# Substitutions in a helical minibinder against a Microgenomates transcriptional repressor

The surface covered by the binder lay on a transcriptional repressor from the Microgenomates group. It comprised parts of the target's helices and neighbouring loops, including the amino-terminal segment, and mixed nonpolar and charged side chains.

Target sequence: MTKIGIRYTKPRKLVFEALAHYSKPVSVAEINYYLKNKIDLSSIYRTLELMKKSNIAEETEFGDGKKRYELISEKGHHHHLICENCGDIEDIKMKEDELLNKVKTKSKFAIKKHKLEFFGLCPNCQ

Starting binder, 66 residues: SRRERLVREIKAIQRAVVRQGYGLEEAVEAILDHIEENRATEPEMQAVTAAGLEAFFEEKARLAAQ

This is the structural model for those sequences.
């Protein structure tokens, strides 16, 4: 209780703000660009590592060798459309109940989480 | 157990965060502070985060339904 406002660190606040600003998974370079050198790269990396280990942020890699980060969502899983030509990323929301129901008709697994990404060409790269 | 204690504590913290009118940024900072202050292991970090965010969103939803 008494620690809520006292323990703000500049790196945590700034990295959170950067992730919250973007509506898609973003790289360290994009986070650093948004922050305009307010904190050094090592602080960004350390903060992202803590957020990843704690499951506050998700780390993804879409086959291009770049690690990207986004804040965990309150509801549903983020589903992404990735352009294989330019790397553009679009977030898409889907009904989780329908997806889970289809899987449950074929398995008795107790499903805890899922990941789903789609790869193709964005409109500009068609 | 220690995991159970950390989980109980973060749930109480998150409900207080919501009742004081704080948002997600403050909820996340409280979770990360709790993790670091207690030197939580990675499994404990993940348990604390899951329980903390669940409590945060449940309390937000409860107040919004009034």
């Amino acid at each position: 209780m008494t620690k809520i406002g006292i323990r703000y660190t500049k790196p945590r606040k700034l990295v959170f703000e950067a992730l919250a600003h973007y509506s898609k998974p973003v790289s360290v370079a994009e986070i650093n660009y948004y922050l305009k050198n307010k904190i050094d790269l090592s602080s960004i990396y350390r903060t992202l590592e803590l957020m990843k280990k704690s499951n506050i942020a998700e780390e993804t890699e879409f086959g291009d060798g770049k690690k990207r980060y986004e804040l965990i969502s309150e509801k549903g899983h983020h589903h992404h459309l990735i352009c294989e030509n330019c790397g553009d990323i679009e977030d898409i929301k889907m009904k989780e109940d329908e997806l889970l129901n289809k899987v449950k008709t074929k398995s008795k697994f107790a499903i805890k989480k899922h990941k789903l990404e789609f790869f193709g060409l964005c409109p500009n790269c068609q | 157990s220690r995991r159970e204690r950390l989980v109980r504590e973060i749930k109480a913290i998150q409900r207080a965060v919501v009742r004081q009118g704080y948002g997600l940024e403050e909820a996340v900072e409280a979770i990360l502070d709790h993790i670091e202050e207690n030197r939580a292991t990675e499994p404990e970090m993940q348990a604390v985060t899951a329980a903390g965010l669940e409590a945060f969103f449940e309390e937000k939803a409860r107040l919004a339904a009034q």

All structures and binding effects described here were predicted by computation, and none was measured. Each step altered the binder and was compared with the working design, the best variant up to that point.

## 1. p.Glu25Val and p.Gln46Leu

This pair came out behind the starting design in the prediction. Valine in helix 2 touched target Lys13, Phe16 and Glu17 but gave up the salt bridge to Lys13. Leucine in helix 3 stayed against target Asn55 but lost glutamine's hydrogen bond to the Lys53 backbone. Either substitution could have been responsible, and neither was kept.

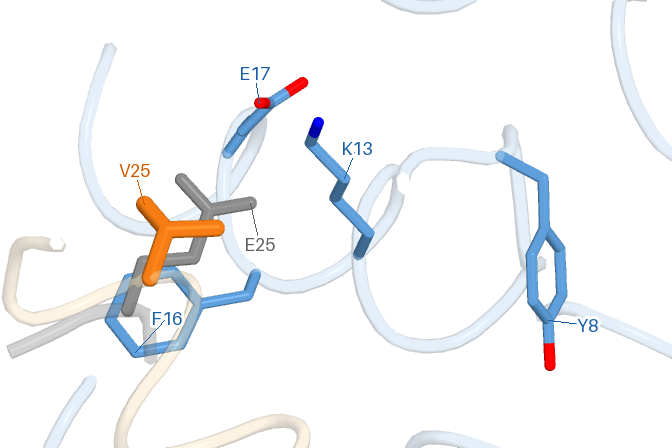
Close-up of p.Glu25Val with target Tyr8, Lys13, Phe16 and Glu17; close-ups show old side chains in gray, new ones in orange and target residues in blue. The close-ups each come from a single predicted structure, whose polar contacts are dashed; some don't hold up in repeat predictions, and the text doesn't count them.

## 2. p.Glu36Tyr and p.Leu53Arg

The prediction put this variant about level with the working design, which was retained. Tyr36 lay against target Arg12 in place of a salt bridge, while Arg53 made a new hydrogen bond to the backbone of target Ile72. The binder shifted and its salt bridges rearranged, so gains and losses may have cancelled.

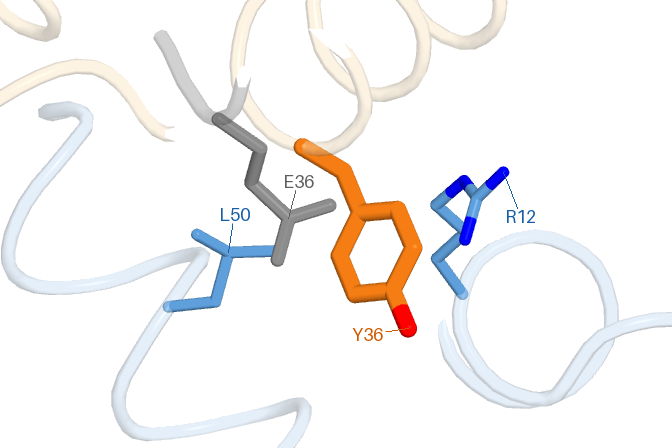
Close-up of p.Glu36Tyr with target Arg12 and Leu50.

## 3. p.Glu37Ala and p.Glu42Arg

These substitutions came out far behind in the prediction and were dropped. Glu37 had formed salt bridges with target Lys3 and Arg7, and Glu42 with target Lys53. The variant could not be placed reliably. Removing both acids while bringing a positive charge toward Lys53 plausibly spoiled the charge match.

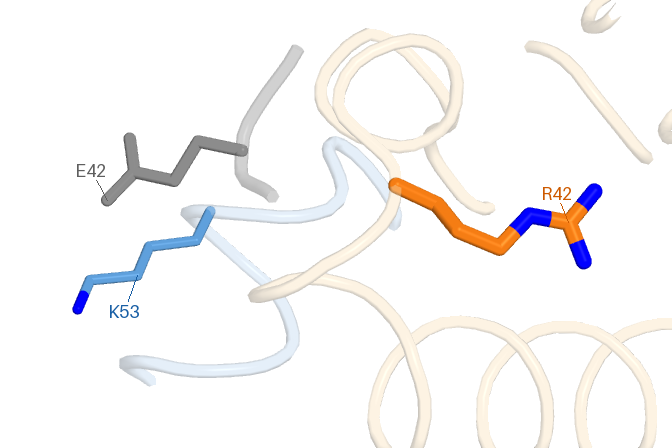
Close-up of p.Glu42Arg with target Lys53, the variant overlaid on the earlier design's pose.

## 4. p.Glu26Pro, p.Val28Tyr and p.Phe57Arg

In the prediction, the combination finished behind and was discarded. Tyr28 kept valine's contacts with target Phe16 and Ile56 and added a hydrogen bond to the Ile72 backbone. However, Pro26 lost the hydrogen bond to target Tyr8, and Arg57 only grazed target Glu74, where phenylalanine had rested. Proline may also have strained helix 2.

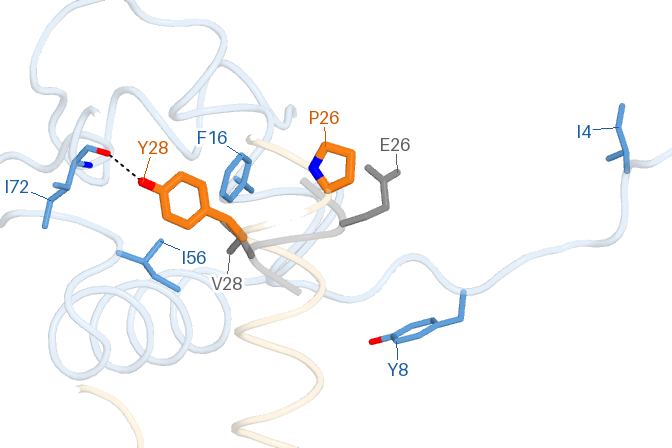
Close-up of p.Val28Tyr and p.Glu26Pro with target Ile4, Tyr8, Phe16, Ile56 and Ile72.

## 5. p.Leu32Glu, p.Asp33Glu and p.Thr49Trp

This variant fell far behind in the prediction and was set aside. No dependable binding arrangement emerged. Leu32 had nestled against target Arg12, Leu50 and Met51, Asp33 had paired with Arg12, and Thr49 had fitted against Ser54 and Ile56. Burying a charge at position 32 or crowding position 49 could each explain the result.

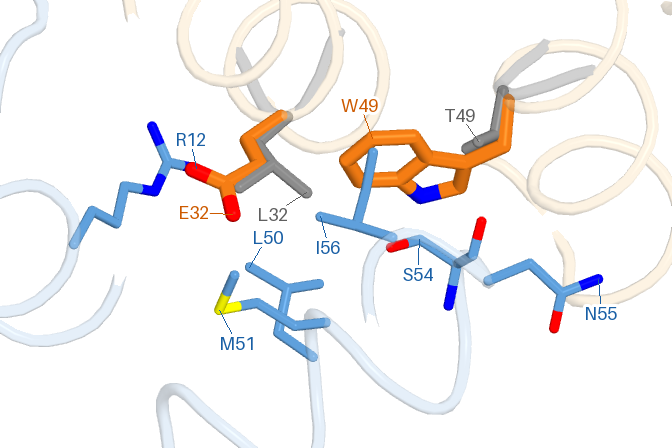
Close-up of p.Leu32Glu and p.Thr49Trp with target Arg12, Leu50, Met51, Ser54, Asn55 and Ile56, the variant overlaid on the earlier design's pose.

## 6. p.Thr49Tyr

On its own, this substitution came out far behind in the prediction and was rejected. The binder's placement again became uncertain. Threonine in helix 3 had hydrogen-bonded to the backbone of target Ser54 while touching Ile56. An aromatic ring probably could neither fit that space nor reproduce the bond.

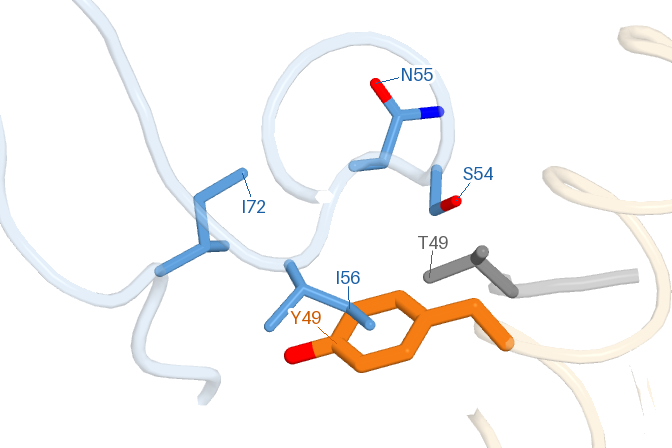
Close-up of p.Thr49Tyr with target Ser54, Asn55, Ile56 and Ile72.

## 7. p.Glu25Met and p.Phe57His

The pair came out ahead in the prediction and became the working design. Met25 lay against target Lys13 and Phe16, surrendering a salt bridge but removing a negative charge near target Glu17. His57 kept the contact with target Glu74, offering the acid a more polar neighbour. Valine had also removed the charge in step 1, so methionine's reach or the accompanying substitutions may explain the difference.

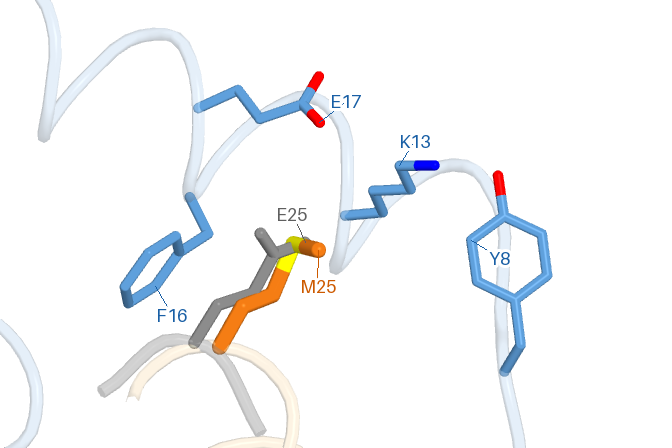
Close-up of p.Glu25Met with target Tyr8, Lys13, Phe16 and Glu17.

## 8. p.Glu29Met

The prediction placed this substitution ahead, and it was carried forward. Glutamate in helix 2 had formed a salt bridge with target Arg12, whereas methionine spread across Tyr8, Arg12 and Phe16. Binder Asp33 also lost its bridge to Arg12. Covering the aromatic rings and arginine's hydrocarbon stem apparently outweighed those charge pairs.

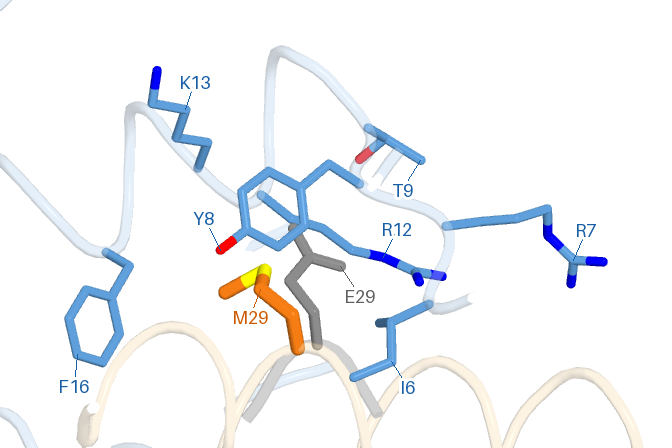
Close-up of p.Glu29Met with target Ile6, Arg7, Tyr8, Thr9, Arg12, Lys13 and Phe16.

## 9. p.Leu24Gly, p.Glu36Leu and p.Glu42Ala

Together these landed far behind in the prediction and were not adopted. Gly24 largely gave up leucine's contact with target Phe16. Leu36 traded the salt bridge to target Arg12 for contact with Leu50, and Ala42 scarcely reached its former partner, target Lys53. Both bridges had also disappeared in step 2 without a net penalty, so uncovering Phe16 may have contributed.

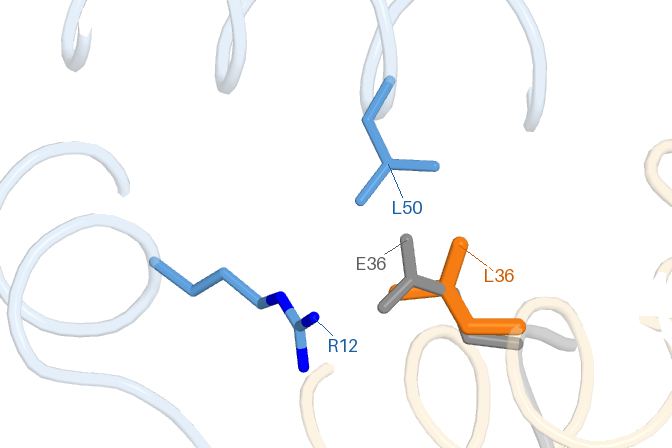
Close-up of p.Glu36Leu with target Arg12 and Leu50.

## 10. p.Leu24Tyr, p.Ile35Val and p.Glu37Arg

This set moved ahead in the prediction and became the working design. Tyr24 kept the contact with target Phe16 and extended to Glu74. Val35 only skimmed target Leu50 and Ser54, while binder Met45 gained contact with Leu50. Arg37 put a like charge near target Arg7, although the glutamate had by then had little contact there. Broader nonpolar coverage may have helped, but no substitution was tested alone.

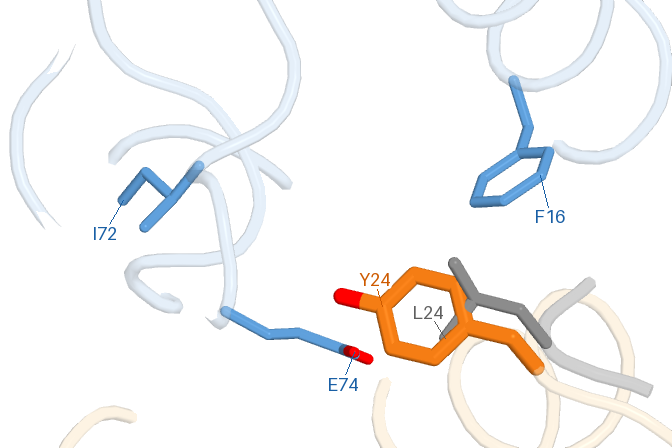
Close-up of p.Leu24Tyr with target Phe16, Ile72 and Glu74.

## 11. p.Tyr22Ala and p.Glu26Asp

The variant came out roughly even in the prediction, leaving the working design unchanged. Alanine in the binder's loop lost tyrosine's hydrogen bond to the target Lys3 backbone and its contact with Ile4. The shorter Asp26 still hydrogen-bonded to target Tyr8. The loop contacts therefore seemed dispensable in this setting.

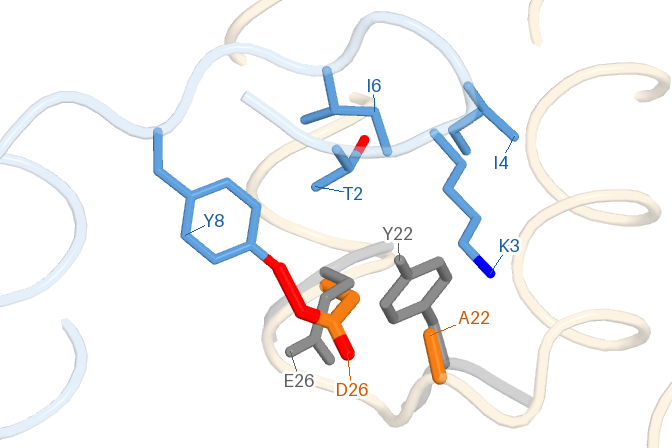
Close-up of p.Glu26Asp and p.Tyr22Ala with target Thr2, Lys3, Ile4, Ile6 and Tyr8.

## 12. p.Gln20Asn

This substitution was neither ahead nor behind in the prediction and was not kept. Both amides rested against target Ile4 from helix 1, suggesting that the extra carbon mattered little.

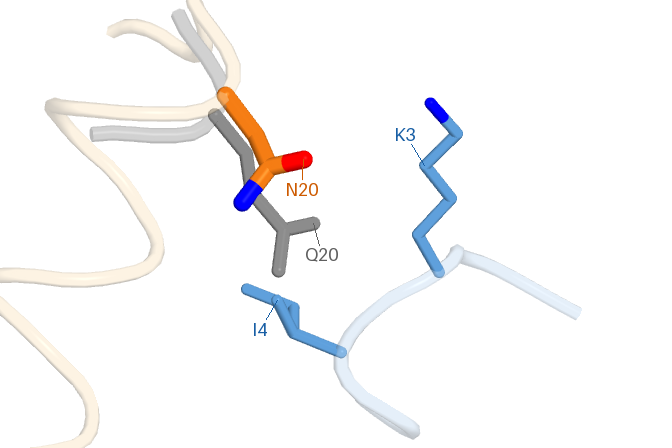
Close-up of p.Gln20Asn with target Lys3 and Ile4.

## 13. p.Glu26Ser and p.Ala30Gly

The predicted result was a near tie, and the working design stood. Serine preserved the hydrogen bond to target Tyr8. Glycine lost most of alanine's contact with target Ile6, but binder Ile13 now met that residue, perhaps compensating.

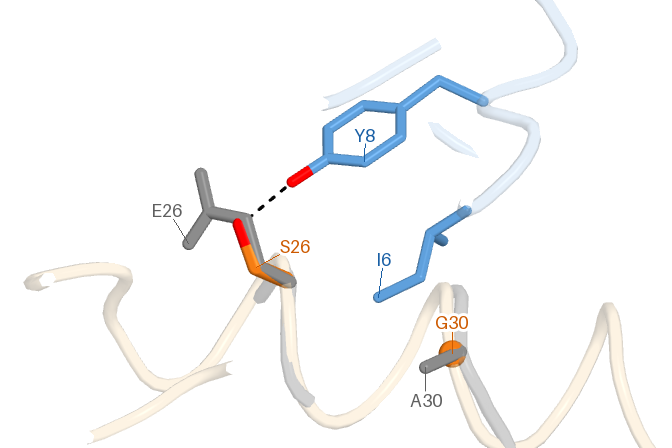
Close-up of p.Glu26Ser and p.Ala30Gly with target Ile6 and Tyr8.

## 14. p.Tyr24His and p.Leu32Pro

The prediction left this pair far behind, and it was discarded. With no trustworthy model of the complex, new contacts could not be assigned. Tyr24 had spanned target Phe16 and Glu74, and Leu32 had covered Arg12, Leu50 and Met51. Proline probably both removed that cover and distorted helix 2, though histidine's share was unknown.

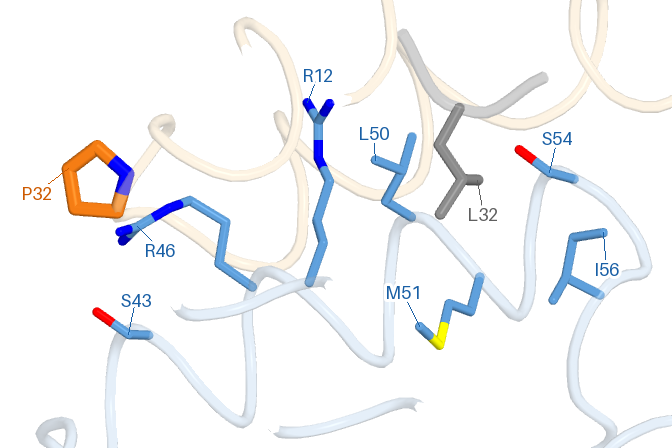
Close-up of p.Leu32Pro with target Arg12, Ser43, Arg46, Leu50, Met51, Ser54 and Ile56, the variant overlaid on the earlier design's pose.

## 15. p.Leu32Gln

Glutamine came out far behind in the prediction, so leucine stayed. The amide still touched target Leu50 but lost Arg12 and Met51. Consistent with steps 5 and 14, this site appeared to need a nonpolar side chain compatible with a helix.

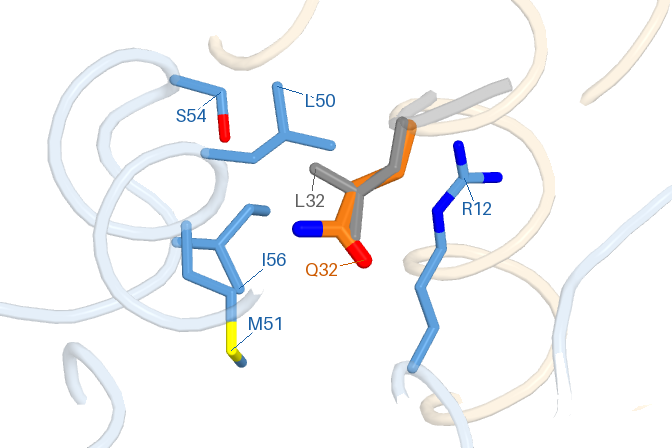
Close-up of p.Leu32Gln with target Arg12, Leu50, Met51, Ser54 and Ile56.

## 16. p.His57Arg

Arginine ran about level in the prediction and was not adopted. Histidine had rested against target Glu74 and hydrogen-bonded to it, while arginine bonded to its backbone without forming a salt bridge. Binder Tyr24, Ile31 and Gln46 gained contacts, but these brought no clear predicted benefit.

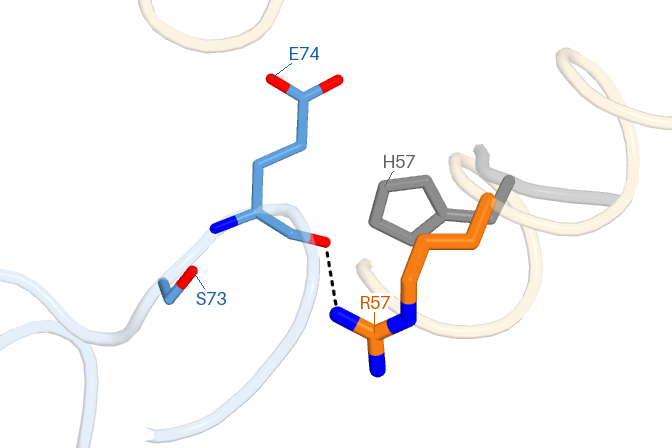
Close-up of p.His57Arg with target Ser73 and Glu74.

## 17. p.Glu26Tyr, p.Thr49Ile and p.His57Thr

The combination ended far behind in the prediction and was dropped. It yielded no reliable complex. The replaced residues had all formed hydrogen bonds: Glu26 to target Tyr8, Thr49 to the Ser54 backbone and His57 to Glu74. Step 6 made the loss of threonine's hydroxyl a reasonable suspect, without isolating it.

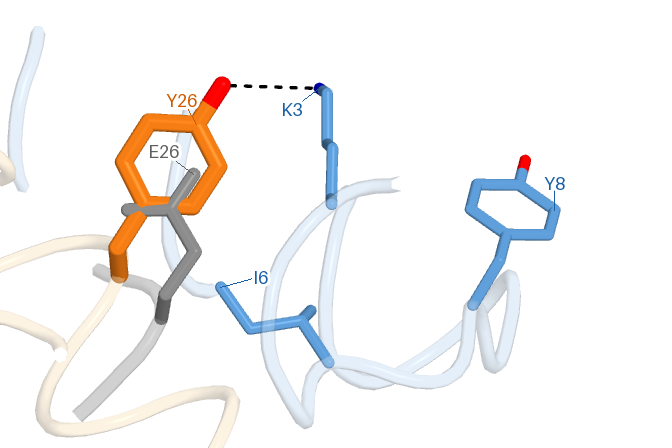
Close-up of p.Glu26Tyr with target Lys3, Ile6 and Tyr8.

## The final design and what the target favors

The best design came from step 10 and carried p.Leu24Tyr, p.Glu25Met, p.Glu29Met, p.Ile35Val, p.Glu37Arg and p.Phe57His. It came out far ahead of the start in the prediction, with a confidently modelled interface.

Final binder: SRRERLVREIKAIQRAVVRQGYGYMEAVMAILDHVERNRATEPEMQAVTAAGLEAFHEEKARLAAQ

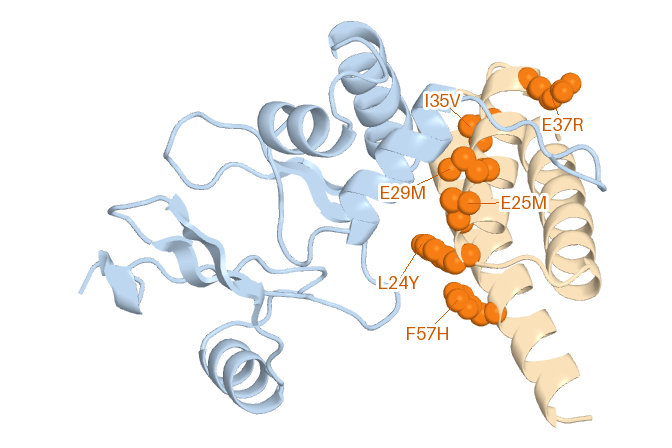
The whole final complex, with the target in pale blue, the binder in pale orange and side chains that differ from the start as orange spheres.

The predictions favored a largely nonpolar face on binder helix 2. Leu32 covered target Leu50 and Met51, while Met29 spanned Tyr8, Arg12 and Phe16. Binder Tyr24, Met25 and Val28 also surrounded Phe16, though their individual contributions were not separated. In helix 3, the predictions favored the small, hydrogen-bonding Thr49 against target Ser54 and Ile56.

Other positions were more permissive. Glutamate, aspartate or serine at binder position 26 could bond to target Tyr8, histidine or arginine at 57 could meet Glu74, and positions 20, 22 and 30 tolerated shorter side chains.

The predictions argued against polar residues at position 32, aromatic bulk at 49 and, less directly, proline in helix 2. Some salt bridges could be given up, but both variants that replaced Glu42 along with another acid fared much worse, which favored keeping it beside target Lys53.